# Minibinder mutations against a biotin/lipoyl-binding carrier protein

The target is a biotin/lipoyl-binding carrier protein from Actinomycetes.

Target sequence: MAARERVSHRYAAKRNPTSKETGMSDEIRAEMVANVWKITTEVGAEVSEGDTLVILESMKMEIPVVAESEGTVSRIAVNEGDVVQEGDLIAVIG

Starting binder: REDLRRQIPPELRPRYDRMRAVGRRLIYEGASLAELFMRMREKYGGEPPELFRIIQKVLRLDYIKIRRAMQ

Co-folded model of the target and the binder:
């Protein structure tokens, strides 16, 4: 098995409310049906706005999913090879 | 990180700026993110893949900011 990010459930981190449980936890969701091609970050990584978290594939396009704010990746809710639907959670920052 | 525009070769930056302006207009007109990317691909799919990938990242960020401001 080459999938090191695929523990038995979708995330290993507790929902850590570092400083922003009321206003700064960002849920990053799929905007369209897509395949999860590559996860390029990990829980615990510090990211800035614009950093790529996941690359999706849809409509023959590679679609980078990026952080929308500065913070720490607290959850990755998908695995490489998954199919996501519009609205599905992909990751949480903060 | 915020250097997404700087990752674009200088000779392509004017084109990038025009593409971004088109994308931002679509957002203001109410396009969903999926519709935005489909329309940008339809119009600009012949551009270098790196330019298109960067425009996708930037327009996703624009989308989030504009949509939040419109609320």
């Amino acid at each position: 098995m080459a999938a090191r990010e695929r523990v038995s459930h979708r995330y290993a981190a507790k929902r850590n409310p570092t400083s922003k449980e009321t206003g700064m936890s960002d849920e990053i969701r799929a905007e369209m049906v897509a395949n999860v091609w590559k996860i390029t970050t990990e829980v615990g990584a510090e990211v800035s706005e614009g950093d790529t978290l996941v690359i999706l594939e849809s409509m023959k396009m590679e679609i980078p999913v990026v952080a929308e704010s500065e913070g720490t990746v607290s959850r990755i809710a998908v695995n490489e090879g998954d199919v996501v639907q519009e609205g599905d959670l992909i990751a949480v920052i903060g | 990180r915020e250097d997404l525009r700087r990752q674009i070769p200088p000779e392509l930056r004017p084109r990038y700026d025009r593409m971004r302006a088109v994308g931002r207009r679509l957002i203001y007109e109410g396009a969903s993110l999926a519709e935005l990317f489909m329309r940008m691909r339809e119009k600009y799919g012949g551009e270098p893949p790196e330019l298109f990938r960067i425009i996708q990242k930037v327009l996703r960020l624009d989308y989030i900011k504009i949509r939040r401001a419109m609320q």

All structures and outcomes here are computed rather than measured, with each verdict resting on a model's assessment of the predicted interface.

## 1. F37L

What does F37L, in the binder's helix 3, do to the starting design?

Prediction: It is expected to enhance affinity greatly, and becomes the baseline, the design that subsequent mutations build on. F37 rests against target M32 and I63, while L37 keeps only I63, and binder R68 loses its salt bridge to target D26. Leucine may fit this hydrophobic patch more comfortably than a rigid ring.

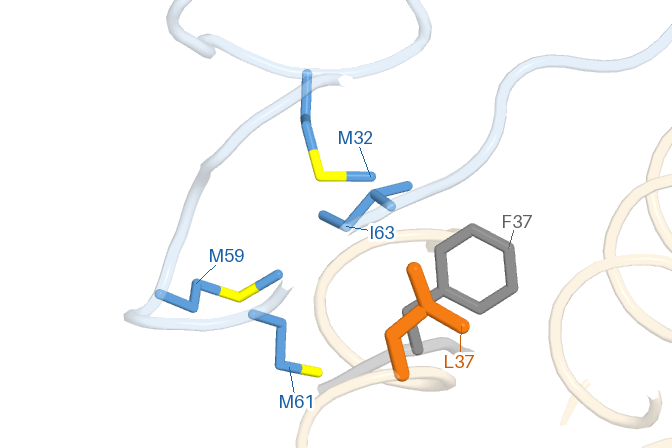
F37L beside target M32, M59, M61 and I63, with the old side chain gray, the new one orange and target residues blue. Throughout, dashed lines are the polar contacts of just the one model drawn; the text goes by what most predictions agree on, which may be fewer bonds.

## 2. R53W

How does R53W in helix 4 fare?

Prediction: The candidate is a far poorer predicted binder, so the baseline stands. R53 only grazes target P64, and the tryptophan variant cannot be placed reliably. So faint a contact does not explain the loss.

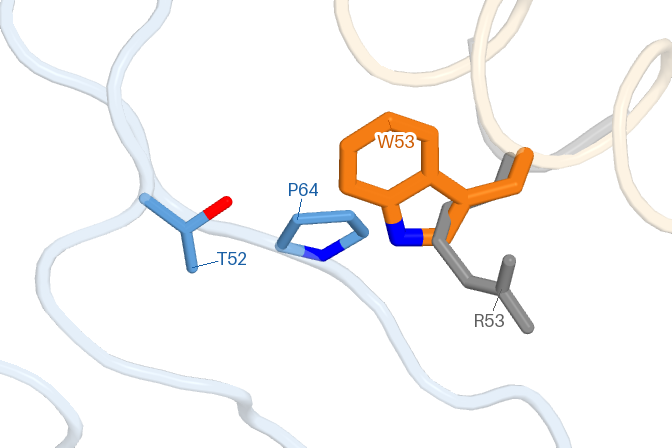
R53W overlaid on the baseline pose, near target T52 and P64.

## 3. L61N

What follows from L61N in helix 4?

Prediction: The modelled interaction gets much weaker, and L61 stays. Leucine lies against target E49 and V66, whereas asparagine leaves the binding arrangement uncertain. A small polar amide probably cannot replace that nonpolar packing.

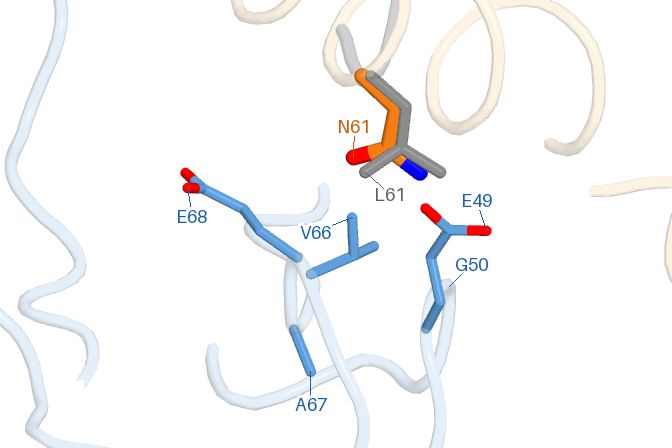
L61N on the baseline pose, with target E49, V66 and E68.

## 4. M38A

Does M38A in helix 3 change predicted affinity?

Prediction: It is expected to reduce affinity sharply and is dropped. Binder M38 meets target M59, and with alanine the model finds no convincing complex. A lone methyl group is probably too short to make this contact.

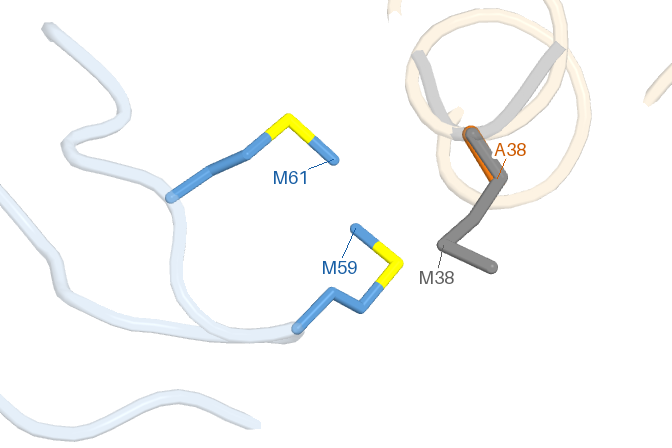
M38A superimposed on the baseline pose, beside target M59 and M61.

## 5. M38I

What about M38I at the same position?

Prediction: This candidate is also predicted to bind far worse, so M38 remains. Its placement is unresolved. Hydrophobicity alone seems insufficient, and reaching target M59 may take methionine's flexible, unbranched chain.

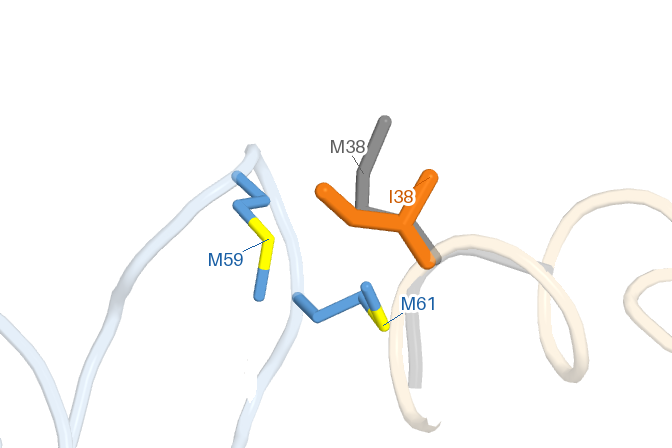
M38I on the baseline pose, beside target M59 and M61.

## 6. I64Y

How does the model respond to I64Y in helix 4?

Prediction: It rates the candidate much less likely to bind, and I64 is retained. Isoleucine leans on target E68, while tyrosine yields no dependable arrangement. The ring may be too bulky for this spot.

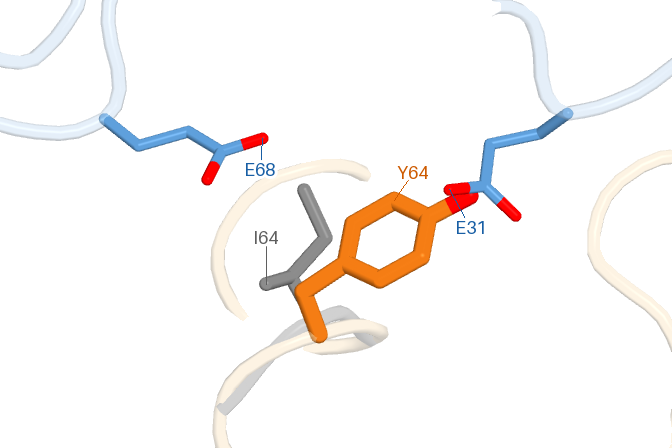
I64Y overlaid on the baseline pose, near target E31 and E68.

## 7. L61Q

Where does L61Q stand against the baseline?

Prediction: It is a much poorer predicted binder and is set aside. The model cannot settle on a complex. Glutamine is longer than asparagine but still polar, which suggests that packing against target E49 and V66 takes more than reach.

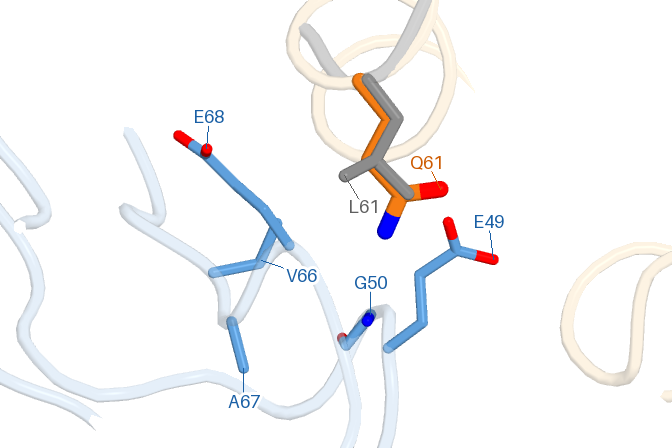
L61Q on the baseline pose, near target E49, V66 and E68.

## 8. L61E

What happens when L61E puts an acid there?

Prediction: Expected affinity falls steeply, and leucine stays. No reliable complex emerges. Glutamate presumably gives up the hydrophobic contact with target V66 and may also be repelled by target E49 and E68.

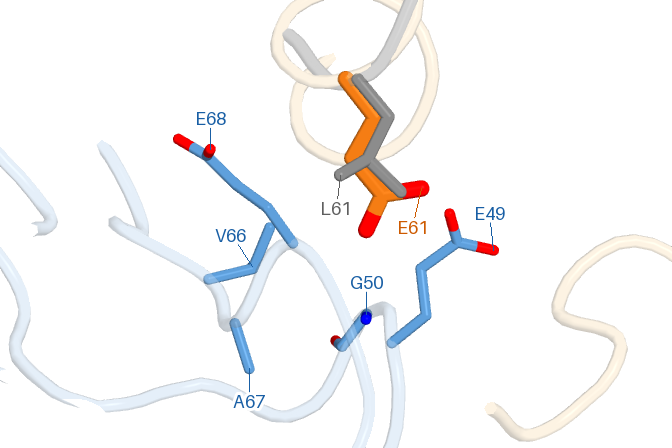
L61E laid onto the baseline pose, among target E49, V66 and E68.

## 9. I64N

What is the effect of I64N?

Prediction: The modelled interaction gets far weaker, leaving the baseline unchanged. The variant's contacts are uncertain. Isoleucine may cover the nonpolar stem of target E68 in a way that neither asparagine nor tyrosine can match.

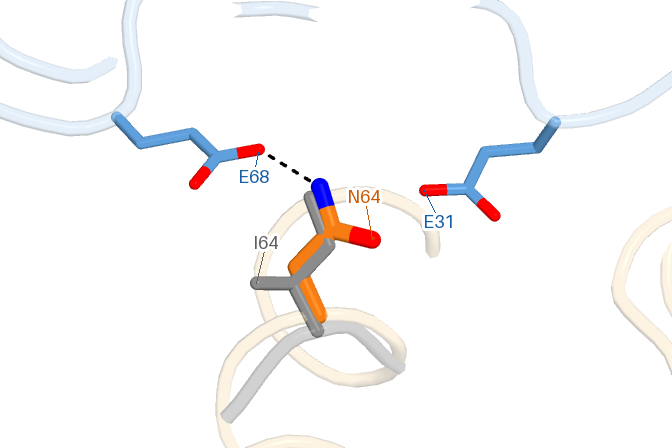
I64N with target E31 and E68.

## 10. K57L+R60I

How does K57L+R60I in helix 4 compare?

Prediction: The pair is predicted to bind much worse and is not kept. In the baseline, K57 hydrogen-bonds to target T52 and lies across target P64 and V66, while R60 touches target V65. The variant has no trustworthy placement. Leucine cannot make lysine's hydrogen bond, but this candidate alone cannot separate the two mutations.

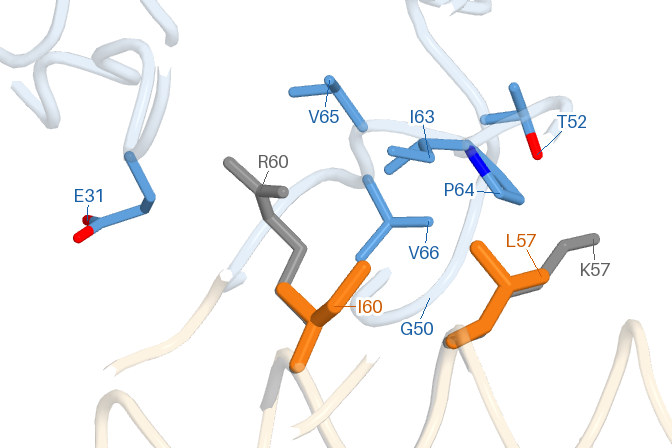
K57L+R60I on the baseline pose, with target T52, P64, V65 and V66.

## 11. D3R

What does the charge reversal D3R in helix 1 do?

Prediction: It is expected to enhance affinity and joins the baseline. D3 has no lasting contact with the target, whereas R3 forms a salt bridge with target D51 and a hydrogen bond to the backbone of target E49. Binder I64 also gains contact with target E31. A long, positive side chain plausibly suits this acidic loop.

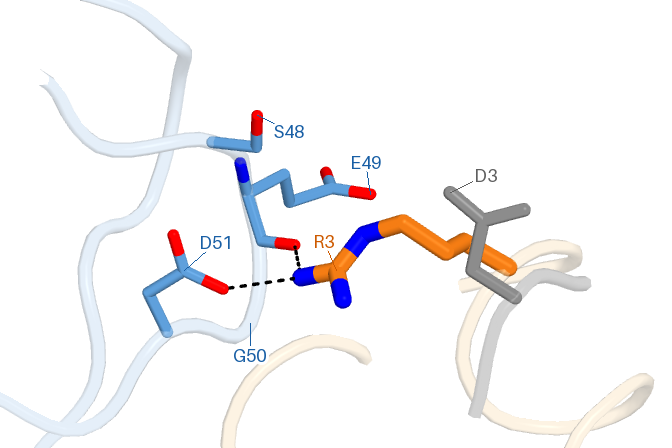
D3R beside target S48, E49, G50 and D51.

## 12. R1S+K65R

How does R1S+K65R, at the binder's N-terminus and in helix 4, turn out?

Prediction: The candidate is a better predicted binder, and both mutations carry forward. R1 has a salt bridge and a backbone hydrogen bond with target E49, which S1 merely brushes. Unlike the unengaged K65 of the baseline, R65 pairs with that glutamate and hydrogen-bonds to the backbone of target E68.

Elsewhere, binder R60 gains a hydrogen bond to the backbone of target R29, and binder I64 loses target E31. A helix may present the charge more steadily than a loose terminus, though neither mutation is tested alone.

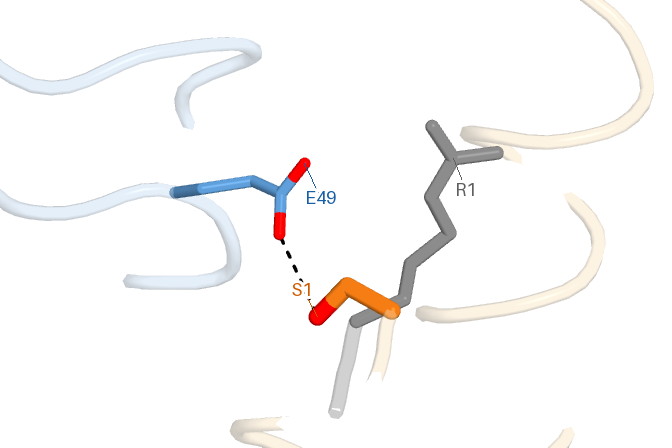
R1S next to target E49.

## 13. L33K+L37V

What comes of L33K+L37V in helix 3?

Prediction: Binding is much less likely, by the model, so both leucines stay. L33 contacts target E31 and M32, and L37 contacts target M61 and I63, but the variant cannot be positioned with confidence. Adding a charge or shortening a side chain could each disturb this largely hydrophobic patch.

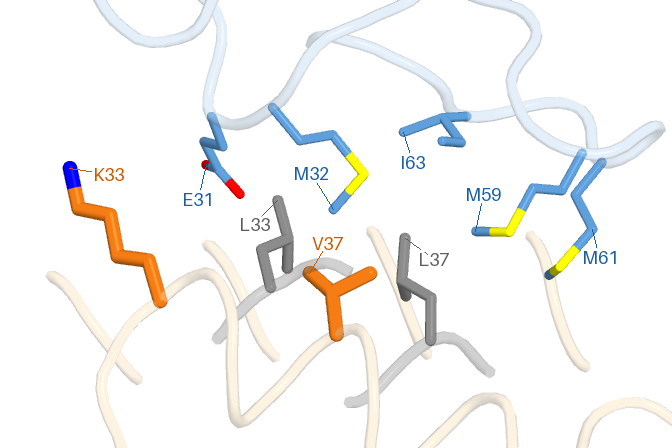
L33K+L37V with target E31, M32, M61 and I63.

## 14. R3H+R41Y

What if R3H+R41Y replaces arginines in helices 1 and 3?

Prediction: The modelled interaction gets weaker, and the baseline holds. H3 touches target E49 and keeps the hydrogen bond to its backbone, but loses the salt bridge to target D51. Y41 still meets target M61 but lacks R41's hydrogen bonds to the backbone of target M59 and K60. Binder L37 also loses target M61. Either mutation could account for the decline.

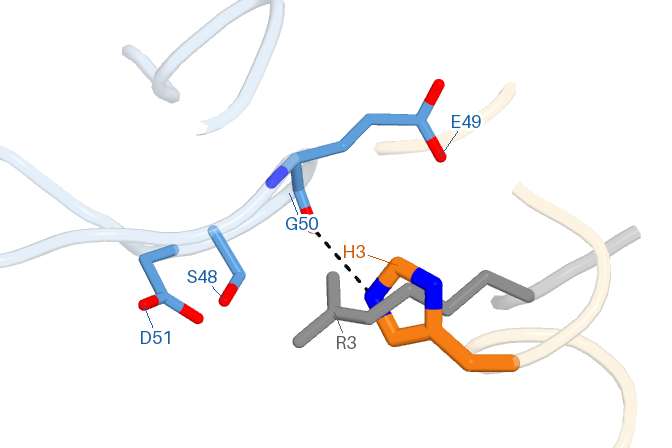
R3H near target S48, E49, G50 and D51.

## 15. L4S

Does L4S in helix 1 matter?

Prediction: It is expected to reduce affinity greatly and is discarded. L4 sits against target G50, while S4 makes no persistent contact, and binder R65 loses its hydrogen bond to the backbone of target E68. Leucine may steady the binder by covering the backbone that glycine leaves exposed.

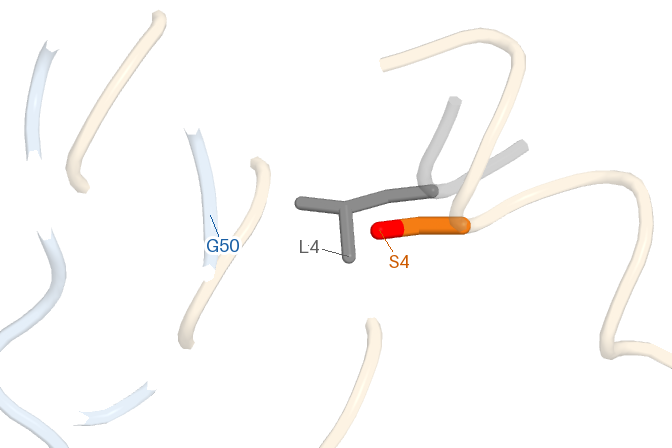
L4S beside target G50.

## 16. M38R

How does M38R perform?

Prediction: It is a far poorer predicted binder, and methionine is kept. The model gives no clear arrangement. Arginine is long and flexible, but its charged tip is probably a poor partner for target M59.

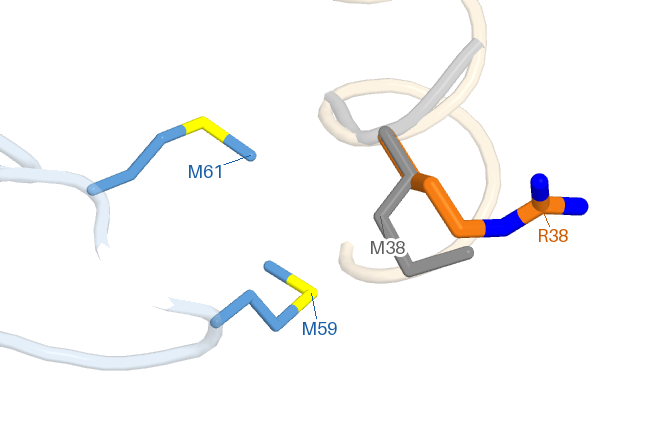
M38R overlaid on the baseline pose, with target M59 and M61.

## 17. R60E

What results from R60E in helix 4?

Prediction: The candidate is predicted to bind far worse and is not adopted. R60 hydrogen-bonds to the backbone of target R29 and touches target V65, while the variant's placement is doubtful. Glutamate cannot donate that bond, and its charge may be unwelcome near target E31.

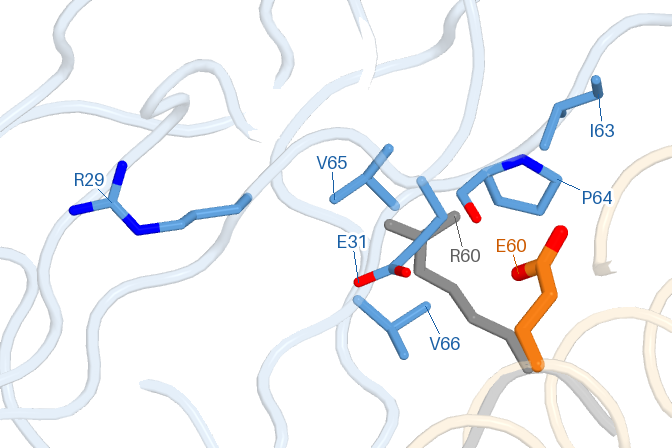
R60E on the baseline pose, near target R29, E31, P64 and V65.

## 18. R60I

What does R60I do on its own?

Prediction: The modelled interaction gets stronger, and this becomes the baseline. I60 trades arginine's contacts with target R29 and V65 for packing against target P64, whose nonpolar ring plausibly suits it. Binder K57 loses target P64 but gains a hydrogen bond to the backbone of target G50. Binder I64 shifts from target E68 to E31, and binder Q56 loses its hydrogen bond to the backbone of target E62.

This points to K57L as the likely liability in candidate 10, although the baseline has changed since then.

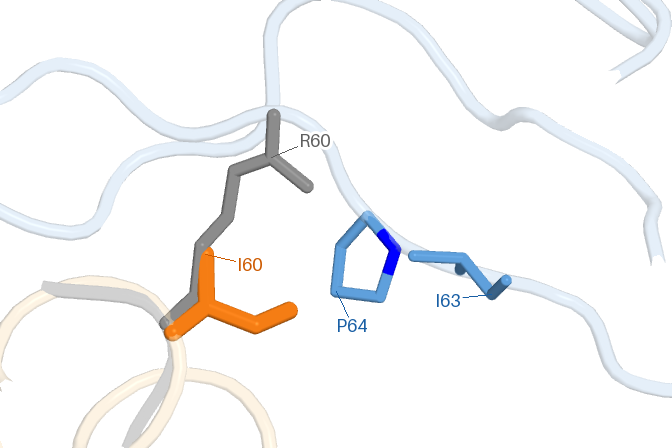
R60I with the old binder laid onto the new pose, beside target I63 and P64.

## 19. Q56M

How does Q56M in helix 4 affect the design?

Prediction: Expected affinity is about the same, so Q56 stays. Glutamine skims target M61, E62 and P64, while methionine settles against that proline. The added packing brings no evident benefit.

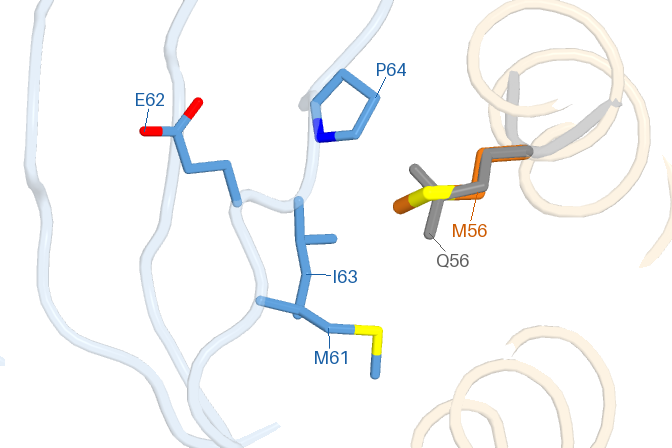
Q56M near target M61, E62, I63 and P64.

## The resulting design and what the target wants

Candidate 18 is the best overall and a far better predicted binder than the start. It carries R1S+D3R+F37L+R60I+K65R.

Final sequence: SERLRRQIPPELRPRYDRMRAVGRRLIYEGASLAELLMRMREKYGGEPPELFRIIQKVLILDYIRIRRAMQ

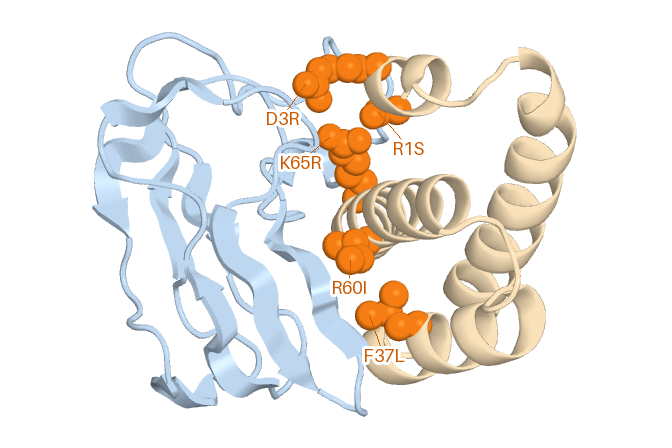
The final complex, with the target pale blue, the binder pale orange and side chains that differ from the start as orange spheres.

The predictions favor well-fitted, nonaromatic hydrophobic side chains. In binder helix 3, L33, A34, L37 and M38 cover target M32, M59, M61 and I63, with methionine preferred over every alternative tried at 38. In helix 4, I60, L61 and I64 meet target P64, V66 and E31, respectively, and in helix 1, L4 covers target G50.

Around this packing, the predictions favor positive side chains that donate hydrogen bonds. Binder R3, R65 and R68 pair with target D51, E49 and E68, while binder K57 reaches target G50 and T52 and binder R41 reaches the backbone of target M59. Of these, only R3 is supported by a single mutation.

The model's results argue against polar replacements at binder positions 4, 61 and 64, acids at 3, 60 and 61, and bulky aromatic rings at 37, 53 and 64.